The starting design was an antibody Fv modelled against the strands and an adjoining helix of a bacterial fluoroacetyl-CoA thioesterase.

Target sequence: MSVTVGSKGRAACVVNDQNTAAAVGSGLLPVFATPQMIALMENAAVDATQASLEEGQGTVGTRLDVSHDAATPVGMQVWAEAEVTAVDGRKLTFAVTAYDETGPIGKGTHERFIIQNDKFLAKAQGKKKGN

Starting design: VH: EVKLLESGGGLVQPGGSQKLSCAASGFTFSDYYMSWVRQAPGKGLEWIGEINKDGSWTNYTPSLKDKFIISRDNAKNTLYLQMSKVRSEDTALYYCARGKARTMDYWGQGTTLTVSS VL: DIVMTQAAFSNPVTLGTSASISCRSSKSVQNNNGDNYLYWYLQKPGQSPQLLIYQASYRASGVPDRFSSSGSGTDFTLRISRVEAEDVGVYYCAQFMRMLYTFGGGTKLEIK

Predicted structure:
């Protein structure tokens, strides 16, 4: 199986006391945190592609260029959509958009790289042994 | 008041085509994803697929992908289900439903399609 | 594919007592952030389905607080306290992982 241009994914959550800017330290107000919107966009990109990968593969994020254009209060649902716009070997490019119950709240582009999960993790963990 | 009204059901011969409609009122239709769900007599619910707000993409249950085409006309507040090469197992009550954030928060009353020779 | 399993019937209940309805998925419906893509719907006799619970634990608008849901990953329970006559119907769990909705077979709640 292989990832194709046009593949789509989605992710959703509810804004709560743990994912606000105040709670995660990205700002002072109890509104949906920009880093958490980005995490939701990444989750949507994983959702768009994971079923098309071989067993033992995954993707890791390498770049984000997004805007967070509207605030969302605690208690509202938020969700993100991702669509694959380019496939270049192991590099995947996505269009990502986030919404709350009233409309769009952010958008942009995202890049991920196909990896072998065990090899990638072992390489990262190997940094601790090399000290 | 939110309303969804399906129509276009009835009796169809095997191998035929049929187009179902879902008329929406009482909310801003273009703000919602729309789904089709069917229920065969005496059976549970089966999700057919969905369409996004502007109709730029659709998503289907894989086994049904080649049989059904979901479309929408936001100027007419209408959702459509085009069916081709219908078979007896397509006999069901067909619901439309609106959605946000992966929910189907309001469902129509359904329209019955009966496939028989 | 994720298969959602429900018993076809709950034990018949006396009005005013509690009922529990179970749902099991063949694979986790929890994402990496801990969100459970698990939904509960009620189809009352002769009616279309209505949303009760979204994302495993949130009540939809207008749903009484005697409806609650618990569980995560693969095992979920819908609980109805103080069952009323209007609660009769078929309860469906549904999941949405990997861009695919699948429903359980439904559990019929019966009143003694």
């Amino acid at each position: 199986m292989s990832v194709t241009v046009g593949s789509k994914g989605r992710a959703a959550c509810v804004v709560n006391d743990q994912n606000t800017a105040a709670a995660v330290g990205s700002g002072l107000l109890p509104v949906f945190a920009t880093p958490q919107m980005i995490a939701l966009m990444e989750n949507a990109a994983v959702d768009a592609t994971q079923a098309s990968l071989e067993e033992g593969q995954g993707t890791v994020g390498t770049r984000l260029d997004v805007s967070h254009d509207a605030a969302t209060p605690v208690g509202m649902q938020v969700w993100a959509e991702a669509e694959v716009t380019a496939v270049d070997g192991r590099k995947l490019t996505f269009a990502v958009t986030a919404y709350d119950e009233t409309g769009p709240i952010g958008k942009g582009t995202h890049e991920r790289f196909i990896i072998q999960n065990d090899k990638f993790l072992a390489k990262a963990q190997g940094k601790k042994k090399g000290n | 008041e939110v309303k969804l009204l399906e129509s276009g059901g009835g009796l169809v011969q095997p191998g035929g085509s049929q187009k179902l409609s879902c008329a929406a009122s009482g909310f801003t239709f273009s703000d919602y994803y729309m789904s089709w769900v069917r229920q065969a007599p005496g059976k549970g619910l089966e999700w057919i697929g969905e369409i996004n707000k502007d109709g730029s993409w659709t998503n289907y249950t894989p086994s049904l992908k080649d049989k059904f085409i979901i479309s929408r006309d936001n100027a007419k507040n209408t959702l459509y289900l085009q069916m081709s090469k219908v078979r007896s197992e397509d006999t069901a009550l067909y619901y439309c439903a609106r959605g946000k954030a992966r929910t189907m928060d309001y469902w129509g009353q359904g329209t019955t399609l009966t496939v028989s020779s | 594919d994720i298969v959602m399993t429900q018993a076809a019937f709950s034990n018949p209940v006396t009005l005013g007592t509690s009922a529990s309805i179970s749902c099991r998925s063949s694979k986790s419906v929890q994402n990496n952030n801990g969100d459970n893509y698990l939904y509960w719907y009620l189809q009352k006799p002769g009616q279309s389905p209505q949303l009760l619970i979204y994302q495993a634990s949130y009540r939809a608008s207008g749903v009484p607080d005697r409806f609650s849901s618990s569980g995560s990953g693969t095992d979920f329970t819908l609980r109805i306290s103080r069952v009323e006559a209007e609660d009769v119907g078929v309860y469906y769990c549904a999941q949405f992982m990997r861009m695919l909705y699948t429903f359980g077979g439904g559990t019929k709640l019966e009143i003694k």

All structures and binding outcomes were predictions, with no measurements behind them. Binder residues are labelled HC (heavy chain) or LC (light chain) and numbered sequentially along each chain; unlabelled residues belong to the target.

Target Arg10 formed a salt bridge with HC Glu50 and lay against HC Tyr33, HC Arg102, LC Phe96 and LC Met99. HC Tyr33 also hydrogen-bonded to Glu81, while CDR-H3 covered Trp79. LC Tyr37 hydrogen-bonded to the Ala12 backbone, and neighbouring light-chain residues rested on Cys13 and Val14. Each step modified the incumbent, the best design so far.

In the HC T103G + LC D35Y variant, predicted recognition was far poorer than in the starting design. HC Thr103 had grazed Gln77 and LC Asp35 had rested on Cys13. The variant could not be placed reliably, leaving the cause unresolved.

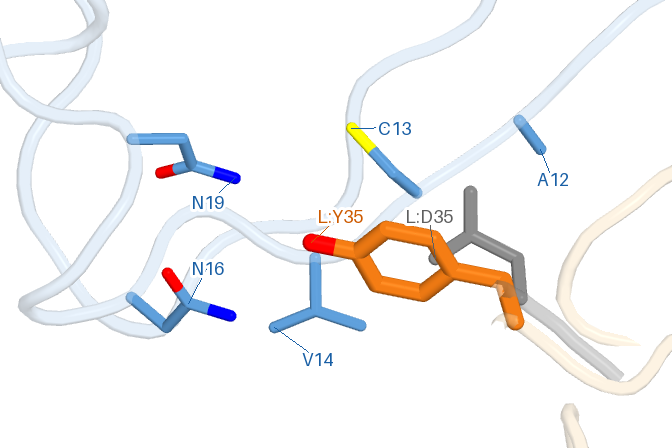
LC D35Y is overlaid on the earlier pose near Cys13 and Asn19, with the old side chain gray, the new one orange and target residues blue. These views use one predicted model apiece and draw its polar contacts as dashes; some don't hold up in repeat predictions, and the text doesn't count them.

The binder with HC K100L + LC N33M was a stronger predicted hit and became the incumbent. In CDR-H3, leucine kept the Trp79 contact but surrendered lysine's hydrogen bond to the Glu101 backbone. In CDR-L1, where asparagine had only brushed Asn43, methionine lay against helical Ala39, Leu40 and Asn43, and LC Asn32 gained a hydrogen bond to Asn43. Added nonpolar packing plausibly helped, although neither substitution was isolated.

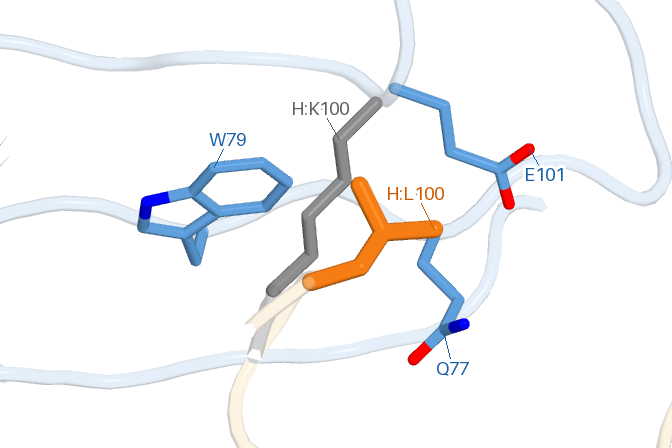
HC K100L is shown with Gln77, Trp79 and Glu101.

The computed verdict on HC E50P + LC Y37T + LC Y58R was greatly reduced binding. The replaced side chains had supplied the Arg10 salt bridge, the Ala12 backbone bond and packing on Val14, respectively. No dependable pose remained, and any of these losses could have contributed.

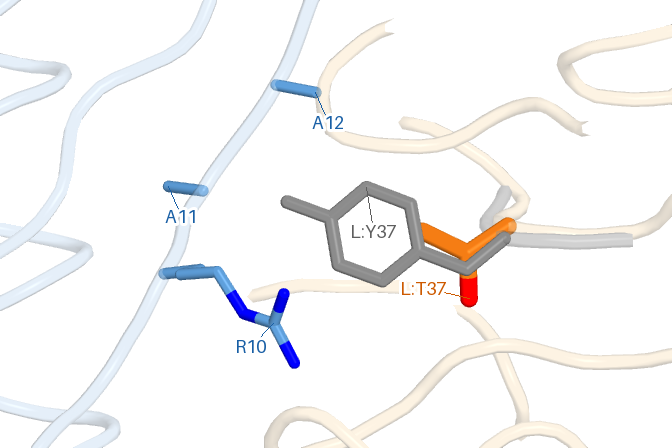
LC Y37T is overlaid on the earlier pose beside Arg10, Ala11 and Ala12.

With HC K53P + LC D35Y, predicted binding improved, and both substitutions were carried forward. Proline in CDR-H2 gave up lysine's contact with Tyr99, while tyrosine in CDR-L1 rested on Cys13 as aspartate had. These contacts did not explain the gain. Tolerance of LC Tyr35 here did suggest that HC T103G had been the liability in the first step.

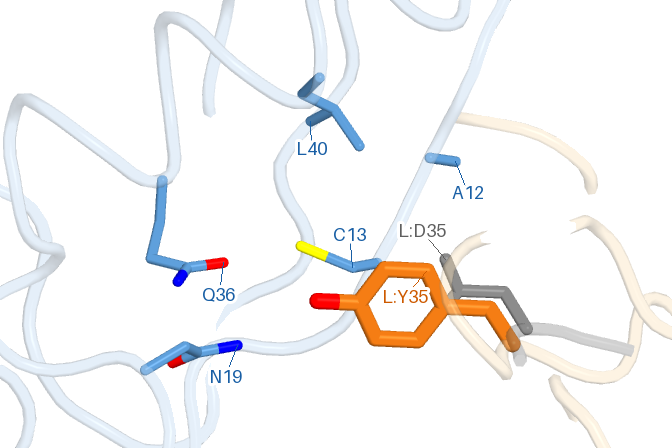
LC D35Y is shown with Cys13, Asn19, Gln36 and Leu40.

HC Y33F + HC L100N + HC A101P was predicted to make the binder less potent than the incumbent. Lacking tyrosine's hydroxyl, HC Phe33 lost the Glu81 hydrogen bond, and it exchanged Arg10 for Trp79 and Tyr99. Both substituted CDR-H3 residues left Trp79. A new salt bridge from HC Arg102 to Glu81 apparently did not compensate.

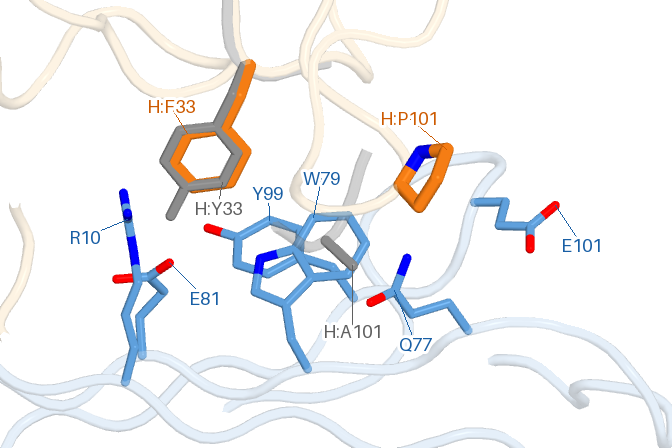
HC Y33F + HC A101P is shown near Arg10, Trp79 and Glu81, with the old binder overlaid on the new pose.

In the HC W57F + LC M33N + LC Y58K variant, modelled recognition was far poorer, and no reliable pose emerged. The replaced residues had covered Lys8, the helix around Leu40, and Val14, respectively. Smaller or more polar side chains may have weakened these patches together.

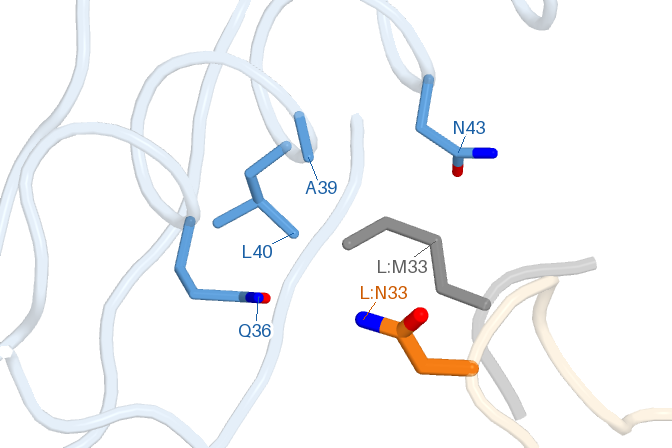
LC M33N is overlaid on the earlier pose beside Ala39, Leu40 and Asn43.

The binder with HC Y32F + LC Y58T was a weaker predicted hit. HC position 32 made no lasting contact in either form, threonine in CDR-L2 still touched Val14, and HC Arg102 gained a salt bridge to Asp47. The contacts therefore left the decline unexplained.

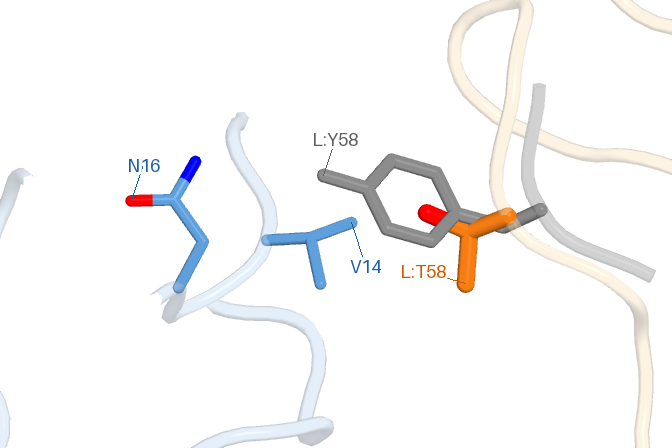
LC Y58T is shown with Val14 and Asn16.

The verdict on HC A101L + LC Y54D was sharply reduced predicted binding, without a credible pose. HC Ala101 had fitted against Gln77 and Trp79, and the framework residue LC Tyr54 against Val14 and Gln77. Leucine may have crowded the former site, while aspartate put a charge where a ring had met nonpolar surface.

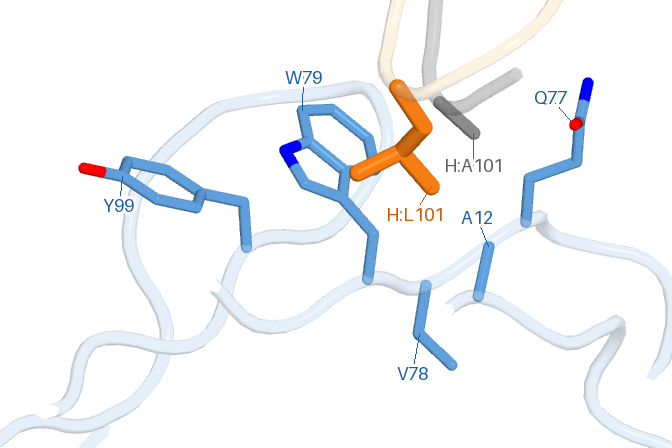
HC A101L is overlaid on the earlier pose near Gln77 and Trp79.

With HC N59D + LC Y37R, computed binding worsened greatly, and the placement became uncertain. HC Asn59 had made no persistent contact, whereas LC Tyr37 had both touched Ala12 and bonded to its backbone, making loss of the tyrosine the likelier cause.

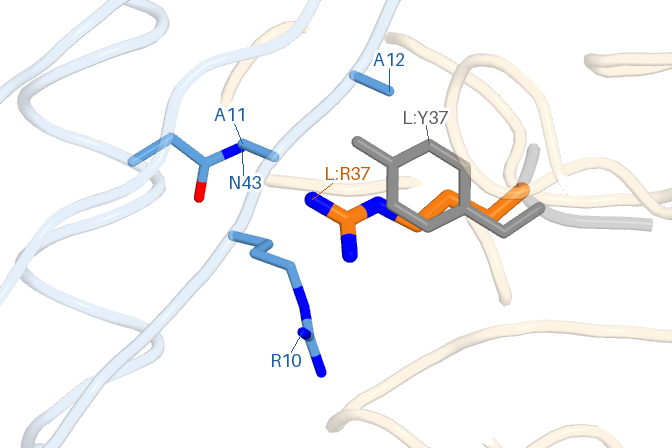
LC Y37R is shown with Arg10, Ala12 and Asn43.

HC Y32F + LC Y37F rendered the modelled binder far less potent, again without a trustworthy pose. Phenylalanine preserved the ring of LC Tyr37 but removed the hydroxyl that bonded to Ala12. Because HC Y32F had earlier been compatible with a defined pose, suspicion fell on that missing hydroxyl.

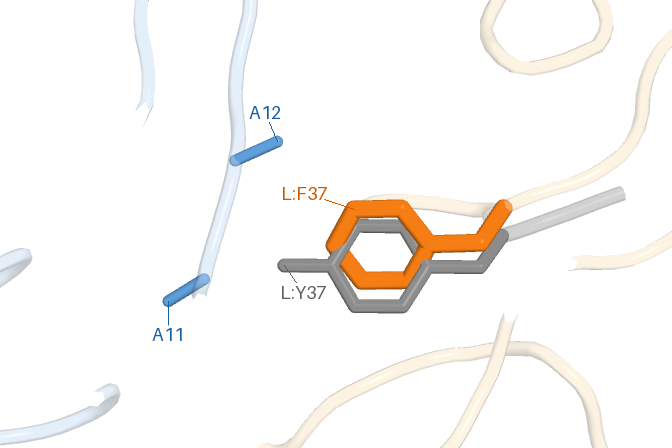
LC Y37F is shown with Ala11 and Ala12.

In the HC D31K + HC R102T + LC R98Q variant, predicted recognition was greatly improved, and this design became the incumbent. HC Thr102 kept arginine's contact with Ala12 but relinquished its packing and backbone bond at Arg10. HC Lys31 newly grazed target Thr102, and LC Gln98, like the arginine before it, only brushed Asp47. LC Gln55 gained a bond to the Ala12 backbone, while LC Asn32 lost its bond to Asn43. Removing positive charge beside Arg10 may have relieved repulsion, but credit could not be apportioned.

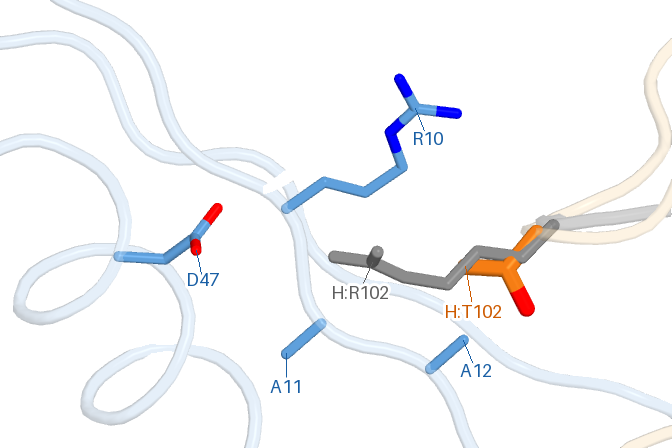
HC R102T is shown with Arg10, Ala12 and Asp47.

The binder with HC E50D + LC N31M + LC Y37K was a weaker predicted hit than this incumbent. Aspartate preserved the Arg10 salt bridge, and methionine replaced a hydrogen bond to Asn43 with packing. Lysine left Ala12 for the Arg10 backbone and a salt bridge with Asp47, and LC Gln55 also lost its Ala12 bond. The new polar contacts seemed an inadequate exchange.

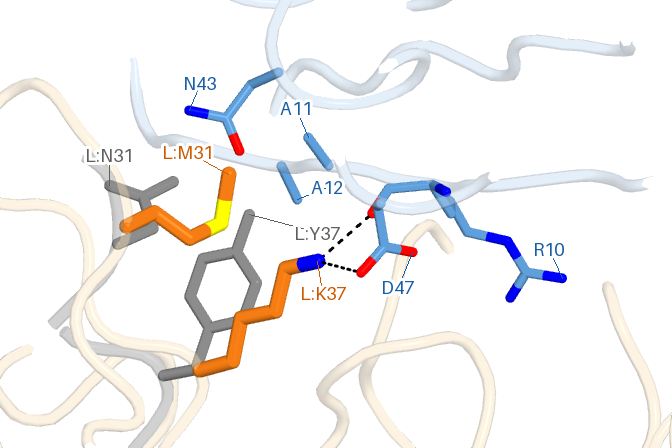
LC Y37K + LC N31M is shown with Arg10, Ala12, Asn43 and Asp47.

The computed verdict on LC Y37E + LC Y54V + LC M99F was much reduced binding. Glutamate scarcely reached Ala12 and lost the backbone bond, while valine retained Val14 but not Gln77. Phenylalanine in CDR-L3 kept Gly9 and Arg10 and added Asp47, so the tyrosine replacements appeared more suspect.

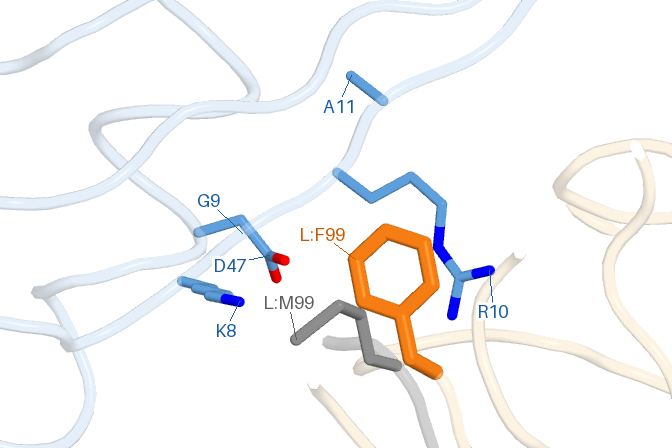
LC M99F is shown with Gly9, Arg10 and Asp47.

With HC Y33L + LC Y58L, predicted binding worsened. The leucines maintained packing on Arg10 and Val14, respectively, but could not reproduce the tyrosines' hydrogen bonds to Glu81 and Asn16. Nonpolar contact alone seemed insufficient at one or both sites.

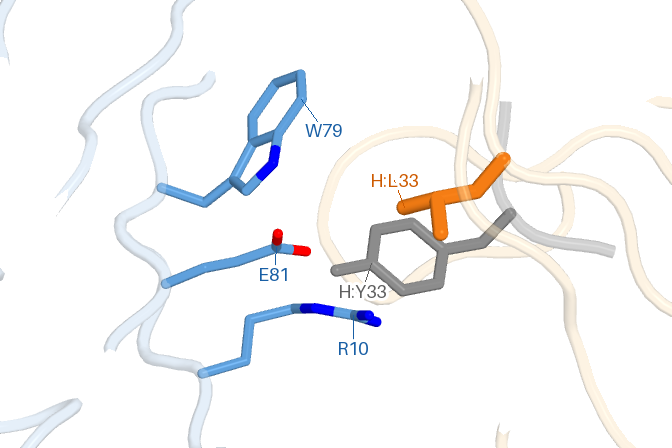
HC Y33L is shown with Arg10, Trp79 and Glu81.

HC A101L + LC Y37L was predicted to leave the binder far less potent. HC Leu101 retained Trp79 but lost Gln77 and the bond that alanine's backbone had made to Arg10. LC Leu37 had no stable contact, and HC Thr102 and LC Gln55 also lost their interactions with Ala12, suggesting a wider loosening along that strand.

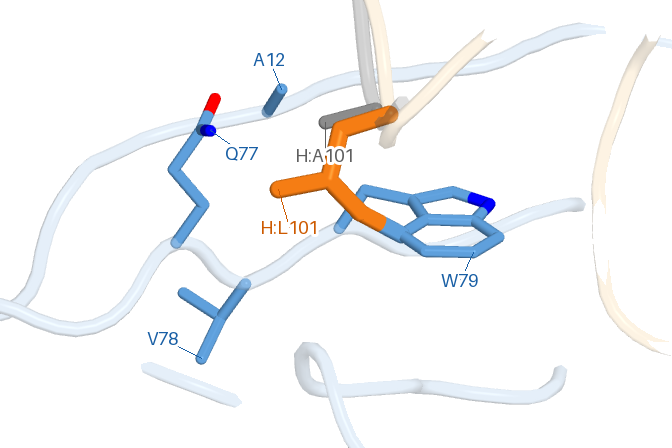
HC A101L is shown with Ala12, Gln77 and Trp79.

In the HC S56D + LC Y35E variant, predicted recognition was about equal to that of the incumbent, which was retained. Aspartate in CDR-H2 turned a glancing contact with Lys8 into a salt bridge. Glutamate kept Cys13 but lost tyrosine's hydrogen bond to Asn19, so gains and losses may have cancelled.

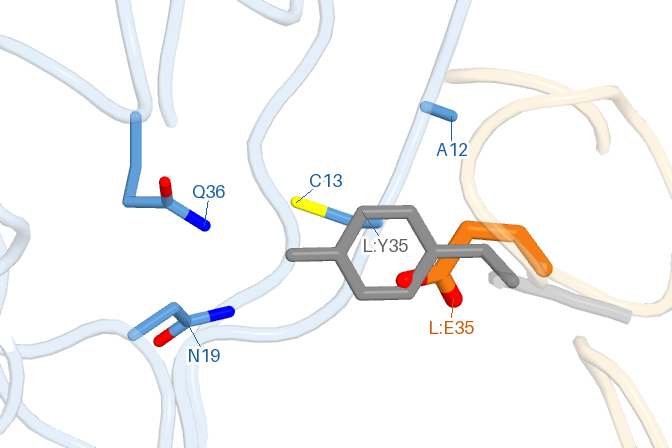
LC Y35E is shown with Cys13, Asn19 and Gln36.

The best design overall thus carried HC D31K + HC K53P + HC K100L + HC R102T + LC N33M + LC D35Y + LC R98Q. It had a confidently modelled interface and was predicted to bind far better than the starting design.

Final design: VH: EVKLLESGGGLVQPGGSQKLSCAASGFTFSKYYMSWVRQAPGKGLEWIGEINPDGSWTNYTPSLKDKFIISRDNAKNTLYLQMSKVRSEDTALYYCARGLATTMDYWGQGTTLTVSS VL: DIVMTQAAFSNPVTLGTSASISCRSSKSVQNNMGYNYLYWYLQKPGQSPQLLIYQASYRASGVPDRFSSSGSGTDFTLRISRVEAEDVGVYYCAQFMQMLYTFGGGTKLEIK

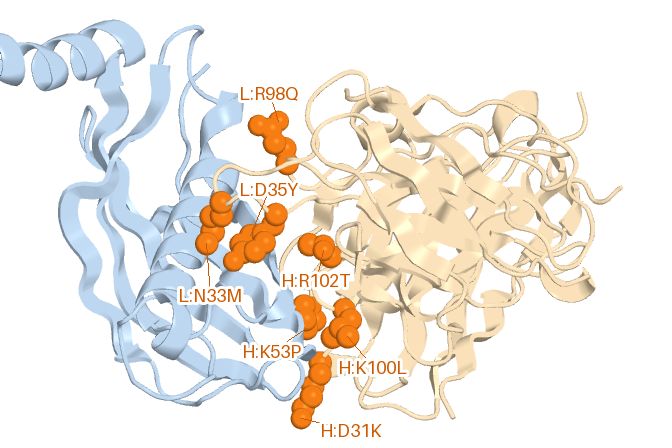
The final complex is shown with the target pale blue, the binder pale orange and the substituted side chains as orange spheres.

Taken together, the predictions favoured hydrogen bonding to the exposed Ala12 backbone through LC Tyr37 and LC Gln55. Every variant lacking that tyrosine fared worse, although each carried other substitutions too. Arg10 was best served by an acidic residue at HC 50, surrounded by LC Phe96, LC Met99 and HC Tyr33, whose hydroxyl also reached Glu81. In CDR-H3, the preferred combination placed nonpolar HC Leu100 and small HC Ala101 on Trp79, with neutral HC Thr102 on Ala12. Elsewhere, the models favoured LC Met33 on Ala39 and Leu40, and tyrosines at LC 35, 54 and 58 over Cys13 and Val14. They argued against enlarging HC Ala101, placing glycine at HC 103, or replacing the tyrosines at HC 33 and LC 37, 54 and 58, and a new salt bridge was not in itself a sign of better predicted binding.